# Mutating a minibinder against a bacterial beta-lactamase hydrolase-like protein

The target is the phosphatase-like domain-containing protein of the beta-lactamase hydrolase-like group, from bacteria.

Target sequence: MTIPRIEDVRNFRQADERLITCGQPSEAQLAAARTAGVGVVINLALHNDPRYSLADERGSVEALGLTYRHIPVQFGRPAESDLLAFFDAMEEAGDRYVLVHCAANYRVTAFLGLYRHSRQGWSVERAFELMDSVWTPDRVWTDFIASMLAKHRG

Starting binder: QRRRDERAIEELIEAIIAAAKKLSQDIREIGGDRRQIRDVIEFLIRYLIRFLKKMLRNRDNDDDDDDDDRRAQ

This is the structural model for those sequences.
Amino acid sequence: MTIPRIEDVRNFRQADERLITCGQPSEAQLAAARTAGVGVVINLALHNDPRYSLADERGSVEALGLTYRHIPVQFGRPAESDLLAFFDAMEEAGDRYVLVHCAANYRVTAFLGLYRHSRQGWSVERAFELMDSVWTPDRVWTDFIASMLAKHRG
Amino acid sequence: QRRRDERAIEELIEAIIAAAKKLSQDIREIGGDRRQIRDVIEFLIRYLIRFLKKMLRNRDNDDDDDDDDRRAQ
């Protein structure tokens, strides 16, 4: 008999000691994240398709006593304003243990690469290693990342 | 018959050209320094290489690189 684990979420990555990135967790997996010490959940999915969404993720996360931020990012048209909101959310989290998710960890790993490069000063190579382990961006995301690198250099 | 690999390479080349045009416009409008240009170029080259490697694997597997896993709803 196994208890649901946060490590079993789609495309789970322990991005650093205090940061998890992954696809959509279940209710039980969110509870497991709380038990592991997560204090903040940031959701970058649109969260509008019941096949890939929880009915009330904000309610579930807040009932666990966690802080919740939802930044709905359109996969086909990511926006600079979404990225800047993500930067703010990450910095507001401080040194708390953060879980950042979307449906598949595609949007999250792209946004995190930009954050690590633009706000934390990582090289391009280092900043995007995590994304490389999850997916290869399509034309839309390649254009978006290049555009944001041109604008938001740290 | 045109292979899926050739179409995917063309799409990658078009993305690189579009990003280079965007970079050129950003330099003219807001300015940028050599490190911003280097970082953008480094990223574009990195993903060209990764895209080509992915296409070589897909040739052998006859995969169409299904986008269903990329749809985050």

All structures and binding effects described here are model predictions, not experimental findings.

## The helices and the tail

Step 1 makes R46Y and R50K in the binder's second helix, with D69N and A72E in its tail. The starting design, our baseline, has no reliable placement on the target, so the old residues have no assignable contacts. Predicted affinity falls. The variant is also unplaced, leaving no structural explanation.

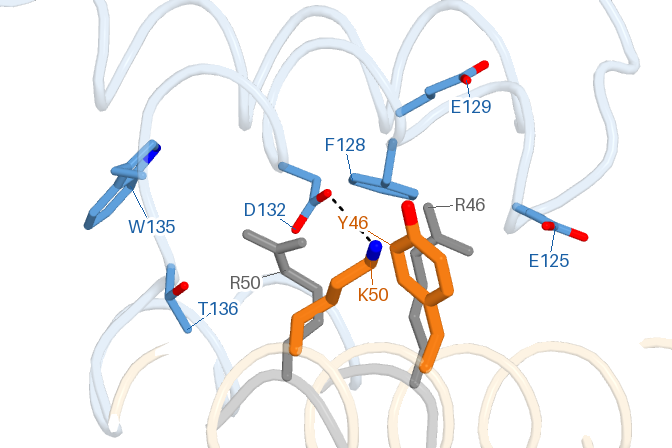
R46Y and R50K with target E125, F128 and D132, showing old side chains in gray, new ones in orange and target residues in blue. Each close-up shows one of several predicted models, with close polar atoms joined by dashes; the text goes by what most predictions agree on, which may be fewer bonds.

Step 2 pairs E14A in the first helix with V40I in the second, again with no known contacts to lose. The pair is computed to be unfavorable. Removing a charge and enlarging a hydrophobic side chain leaves the pose unresolved.

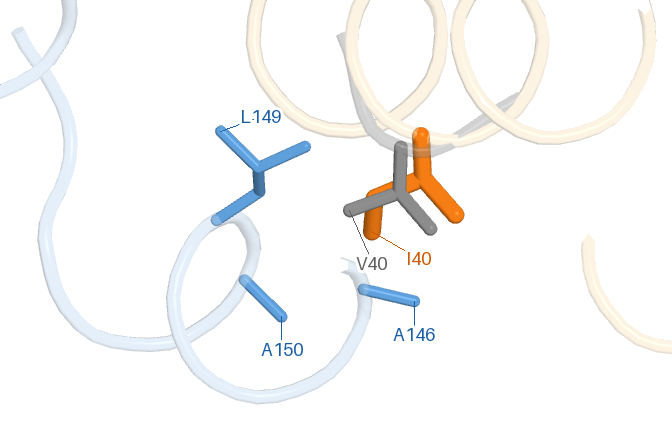
V40I with target A146, L149 and A150.

Step 3 combines D26N in the first helix with R35K and R46Y in the second, all without established partners. By the model, this variant is less likely to bind. Its position is too uncertain to say why.

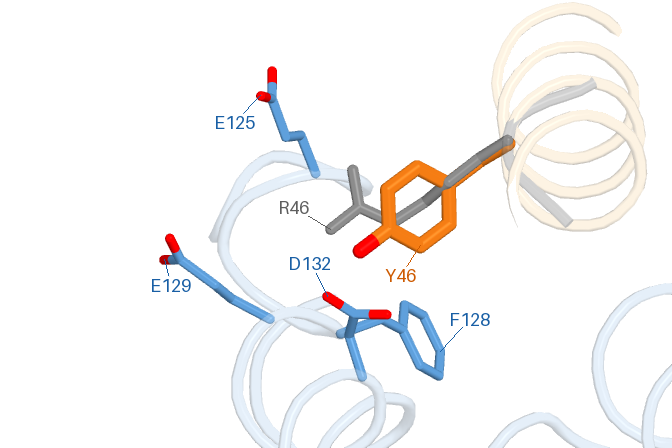
R46Y with target E125, F128, E129 and D132.

Step 4 replaces two alanines of the still unplaced binder: A19T in the first helix and A72R in the tail. Predicted affinity rises sharply, and this becomes the baseline. A defined pose appears, with T19 grazing target D143 and R72 resting against target F75. Arginine's long chain and flat charged tip suit an aromatic neighbor and may anchor the tail, though neither mutation is tested alone.

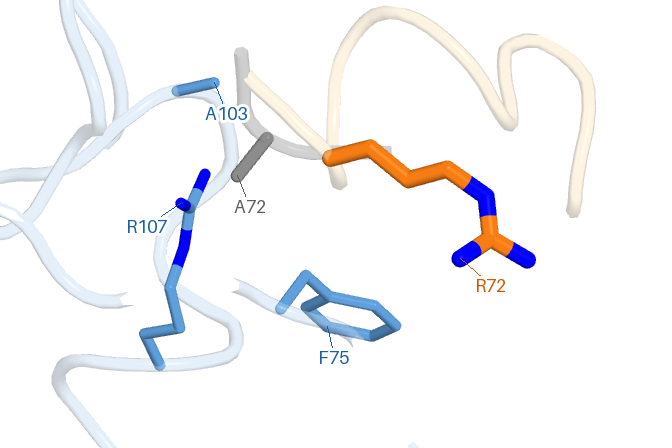
A72R with target F75, A103 and R107.

## Helix faces and the connecting loop

Step 5 makes A18G, V40I and R50N. In the first helix, A18 has no lasting contact. In the second, V40 sits against target L149 and A150, while R50 forms a salt bridge with target D132 and hydrogen bonds to its backbone and to target T136. The set is computed to be strongly unfavorable, and no reliable pose remains. Asparagine cannot supply the salt bridge, isoleucine may crowd its site, and glycine tends to destabilize helices; any could contribute.

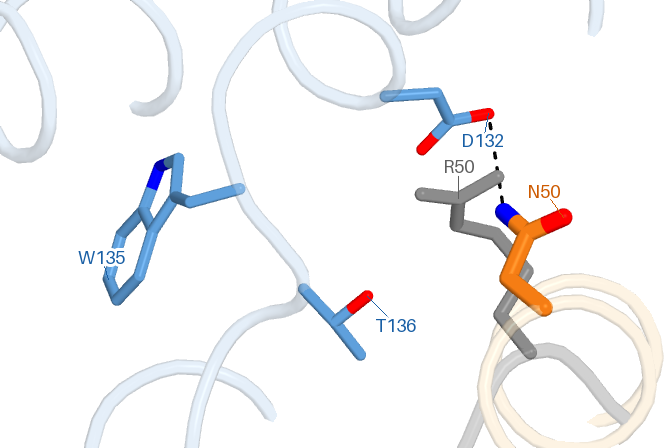
R50N with target D132, W135 and T136.

Step 6 brings A8K, D33S, Q36A and R70E. A8 has no steady partner, and D33, between the helices, pairs with target R153. Q36 hydrogen bonds to the backbone of target L149 and A150, and R70 in the tail lies against target Y52, A103 and the similarly charged R10. Predicted affinity falls steeply. S33 and A36 retain only contact with target R153, while K8 and E70 find no partner. Binder L23 also leaves target A150, and D69 loses its salt bridge to target R51. The missing polar anchors plausibly contribute.

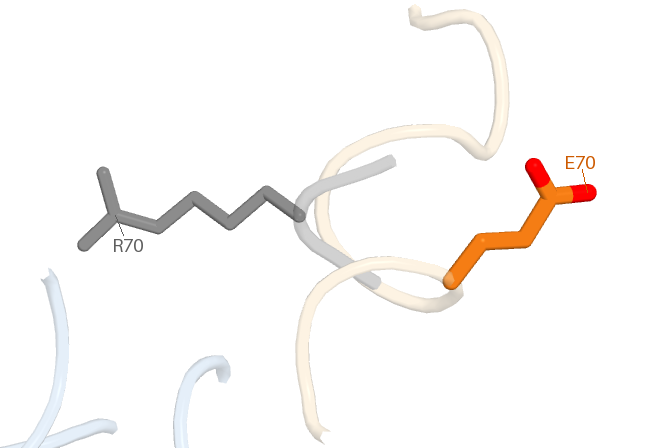
R70E, with the old binder laid onto the new pose and no target residue close enough to draw.

Step 7 tries I30V and D33E. I30, in the first helix, brushes target A150, and D33 has its salt bridge to target R153. The variant is much less likely to bind, by the model. Neither new residue holds a contact, and binder L23 leaves target A146, S147 and A150, although R28 gains a salt bridge to target E125. Even with the charge preserved, changes in length seem able to unseat the first helix.

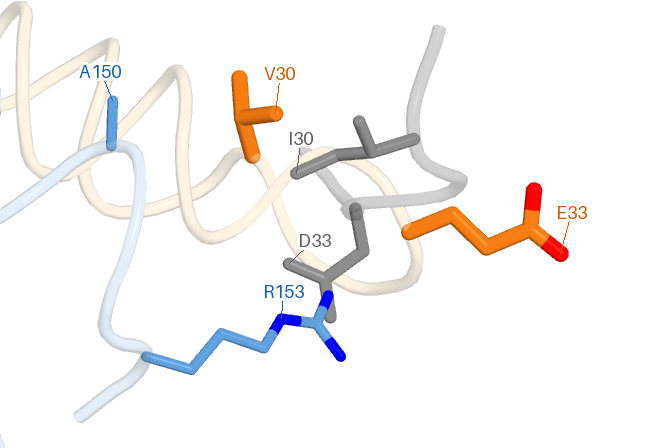
D33E and I30V with target A150 and R153.

Step 8 makes I16H, F43Y, R50M and R70A. I16 has no steady contact, whereas F43, in the second helix, fills a largely hydrophobic patch of target V124, F128, M131, T142, I145 and L149. R50 pairs with target D132, and R70 touches target R10, Y52 and A103. Predicted affinity drops far below the baseline. Y43 loses target V124, F128 and M131, perhaps because its hydroxyl suits that surface poorly. M50 touches target D132 without a salt bridge, A70 keeps only target Y52, and H16 skims target T142. Binder Y47 moves from target T142 to M131 and D132, evidently without compensating.

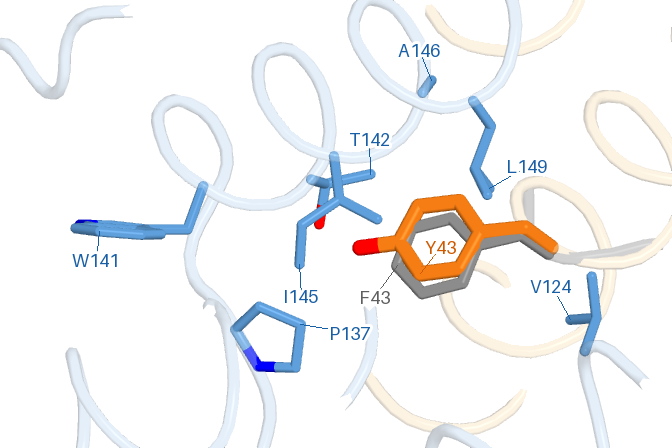
F43Y with target V124, T142, I145 and L149.

Step 9 combines L23I with F43Q. L23, in the first helix, covers target A146, S147 and A150, and F43 occupies the hydrophobic patch. This pair is computed to be very unfavorable, with no dependable pose. Polar glutamine is probably a poor substitute for a packed ring, and isoleucine's branching may fit differently from leucine's.

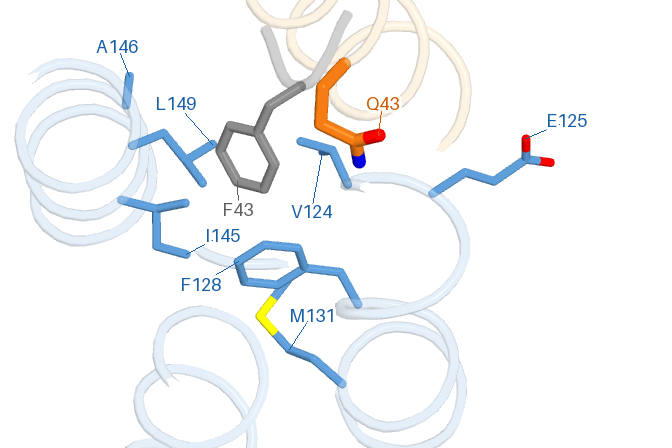
F43Q with target V124, F128, M131, I145 and L149.

Step 10 makes Q36Y and R72Q, changing the residue that hydrogen bonds to the backbone of target L149 and A150 and the one resting on target F75. By the model, binding becomes far less likely. The binder can no longer be placed. Tyrosine probably cannot reproduce the amide's hydrogen bonding, and glutamine lacks arginine's reach and charge.

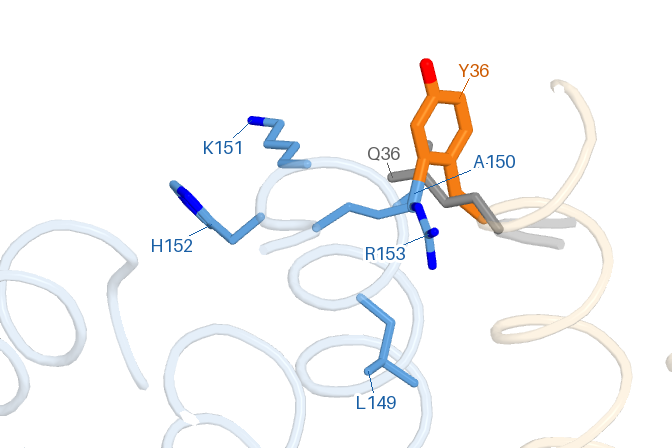
Q36Y with target L149, A150 and R153.

## The tail tip and the helical core

Step 11 introduces D33F, R50N and Q73Y. D33 and R50 form salt bridges with target R153 and D132, respectively. The terminal Q73 touches target D49 and Y52, and its backbone hydrogen bonds to target L46, H47 and R107. Predicted affinity falls by a wide margin. Y73 keeps these contacts except target R107, F33 has no partner, and N50 only hydrogen bonds to target D132. Binder L23 loses its packing too. New hydrogen bonds from binder R46 and D67 apparently cannot offset these losses.

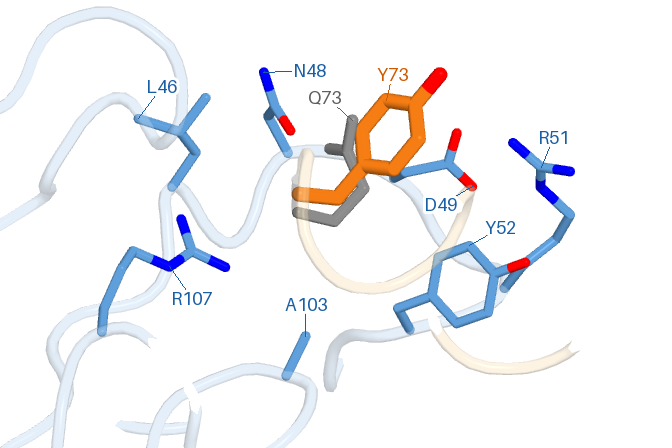
Q73Y with target L46, D49, Y52 and R107.

Step 12 makes A15K, R46I and Q73R. A15 lightly touches target R139, R46 contacts target E125 and pairs with target D132, and Q73 holds the tail tip. The combination is computed to be highly unfavorable and yields no trustworthy pose. Possible causes include the lost salt bridge and new positive charges near target R139 and R107.

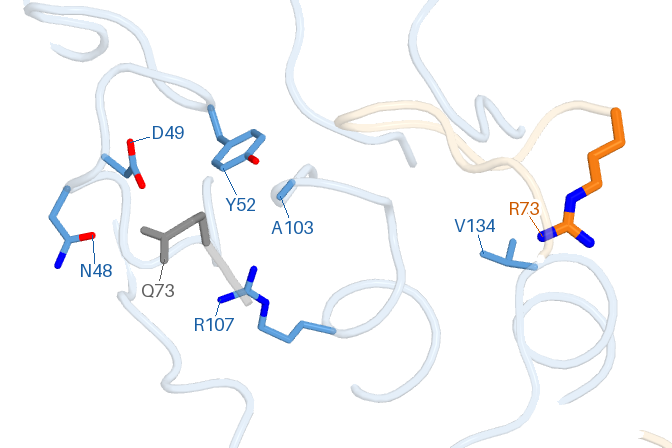
Q73R, with the variant laid onto the earlier design's pose, beside target D49, Y52 and R107.

Step 13 tries L23F, F43M and D65E. L23 and F43 provide the hydrophobic packing described above, while D65 in the tail has no regular partner. Predicted affinity plunges, and the pose is lost. Shape may matter as much as hydrophobicity: phenylalanine is bulkier than leucine, and methionine lacks a flat ring.

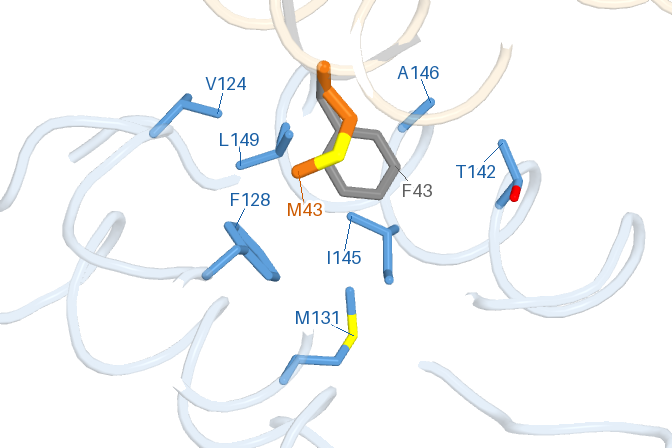
F43M with target F128, M131, I145 and L149.

## The first helix and the acidic tail

Step 14 combines A15E, D60A and R70E. A15 just reaches target R139, D60 has no steady contact, and R70 lies by target R10, Y52 and A103. The variant is more likely to bind, by the model, and becomes the baseline. E15 forms a salt bridge with target R139, E70 moves onto target A104 and Y106, and A60 stays free. Binder T19 and K22 gain hydrogen bonds to target R139 and D143, respectively, while L23 loses its packing. Better charge matching is a plausible reason, but R70E also appears in the unfavorable step 6, so it does not guarantee a gain.

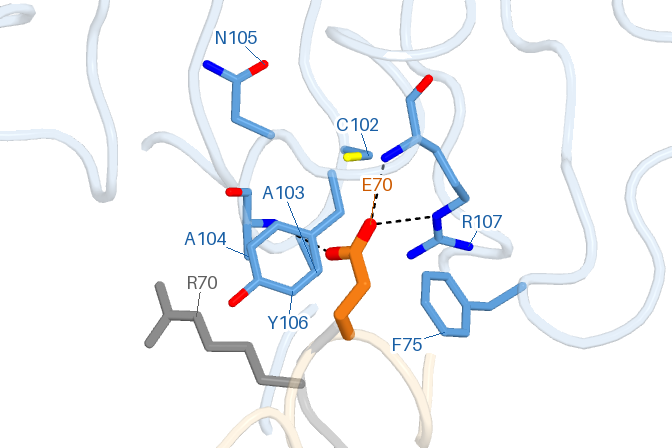
R70E with target A103, A104, Y106 and R107.

Step 15 makes K22A, E42I, E70D and R72A. K22 hydrogen bonds to target D143 and S147, and E42 touches target V124 near the similarly charged E125. E70 lies on target A104 and Y106, while R72 now only grazes target Y52. Predicted affinity falls heavily. A22 loses its contacts, I42 touches target E125, D70 pairs with target R10, and A72 makes only faint contacts. The first helix regains some packing through L23 and I27 but loses that of D26, E29 and I30. Removing the long basic side chains may outweigh the new salt bridge.

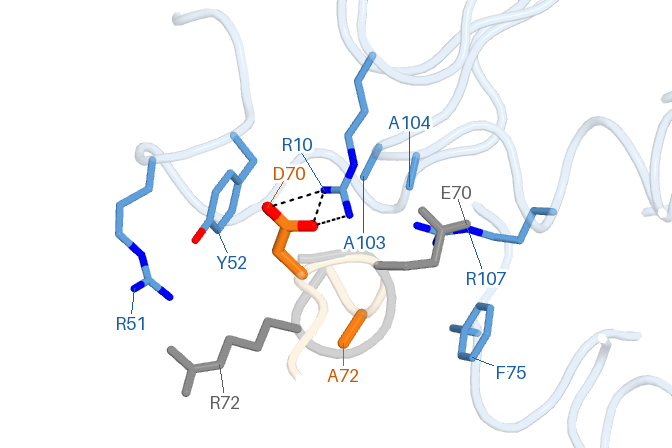
E70D and R72A with target R10, Y52, F75 and R107.

Step 16 brings I30A, Y47S, D69E and R71A. I30 rests on target A150 and Y47 on target T142. D69 hydrogen bonds to target Y52, and R71 touches target F75 and pairs with target D138. The set is computed to be favorable and is carried forward. In a shifted pose, E69 pairs with target R51 despite the nearby acidic D49, and A71 touches target Y106 and hydrogen bonds through its backbone to target R107. A30 loses contact and S47 barely reaches target T142. Binder L23 regains its packing as T19 and K22 lose their hydrogen bonds to target R139 and D143. Smaller side chains may let the binder reseat, though no mutation is isolated.

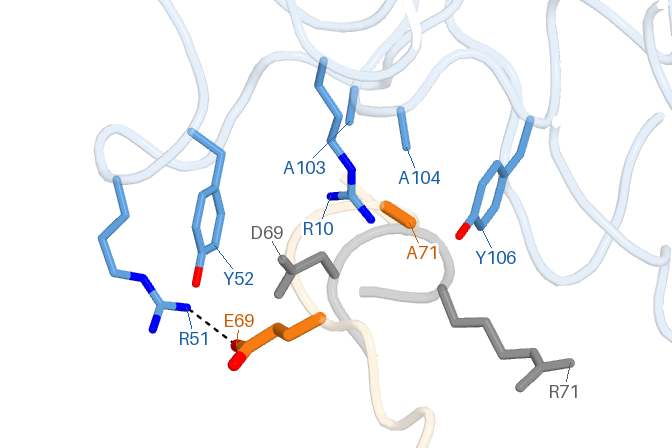
R71A and D69E, with the old binder laid onto the new pose, beside target R10, R51, Y52 and Y106.

## What the target asks of a binder

The step 16 design is the best overall, with a confidently modeled interface and predicted affinity far above the start. It carries A15E, A19T, I30A, Y47S, D60A, D69E, R70E, R71A and A72R.

Final binder: QRRRDERAIEELIEEIIATAKKLSQDIREAGGDRRQIRDVIEFLIRSLIRFLKKMLRNRANDDDDDDDEEARQ

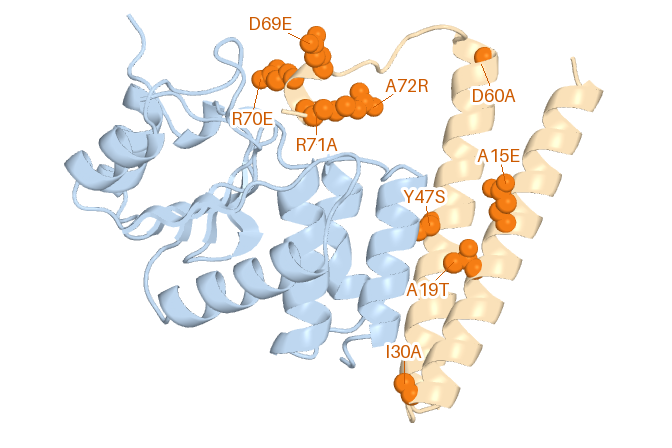
The final complex, with the target pale blue, the binder pale orange and side chains that differ from the start as orange spheres.

The predictions favor a hydrophobic center. Binder F43 lies against target V124, F128, I145 and L149, while L23, I27, V40 and L44 cover the surface around target A146 and A150. Binder F51 packs along target P137 to T142.

Around this, they favor matched charges: binder E15 with target R139, R46 with target E125, R50 with target D132, and an acidic tail at 68 to 70 facing target R10 and R51. Binder Q36 and Q73 hydrogen bond to the target backbone, small A71 fits beside target Y106, and R72 rests on target F75.

The predictions argue against replacing binder F43, L23, D33, Q36, R50 or Q73, or shortening R72. Because these changes always come with others, the warnings apply most firmly to the combinations tried.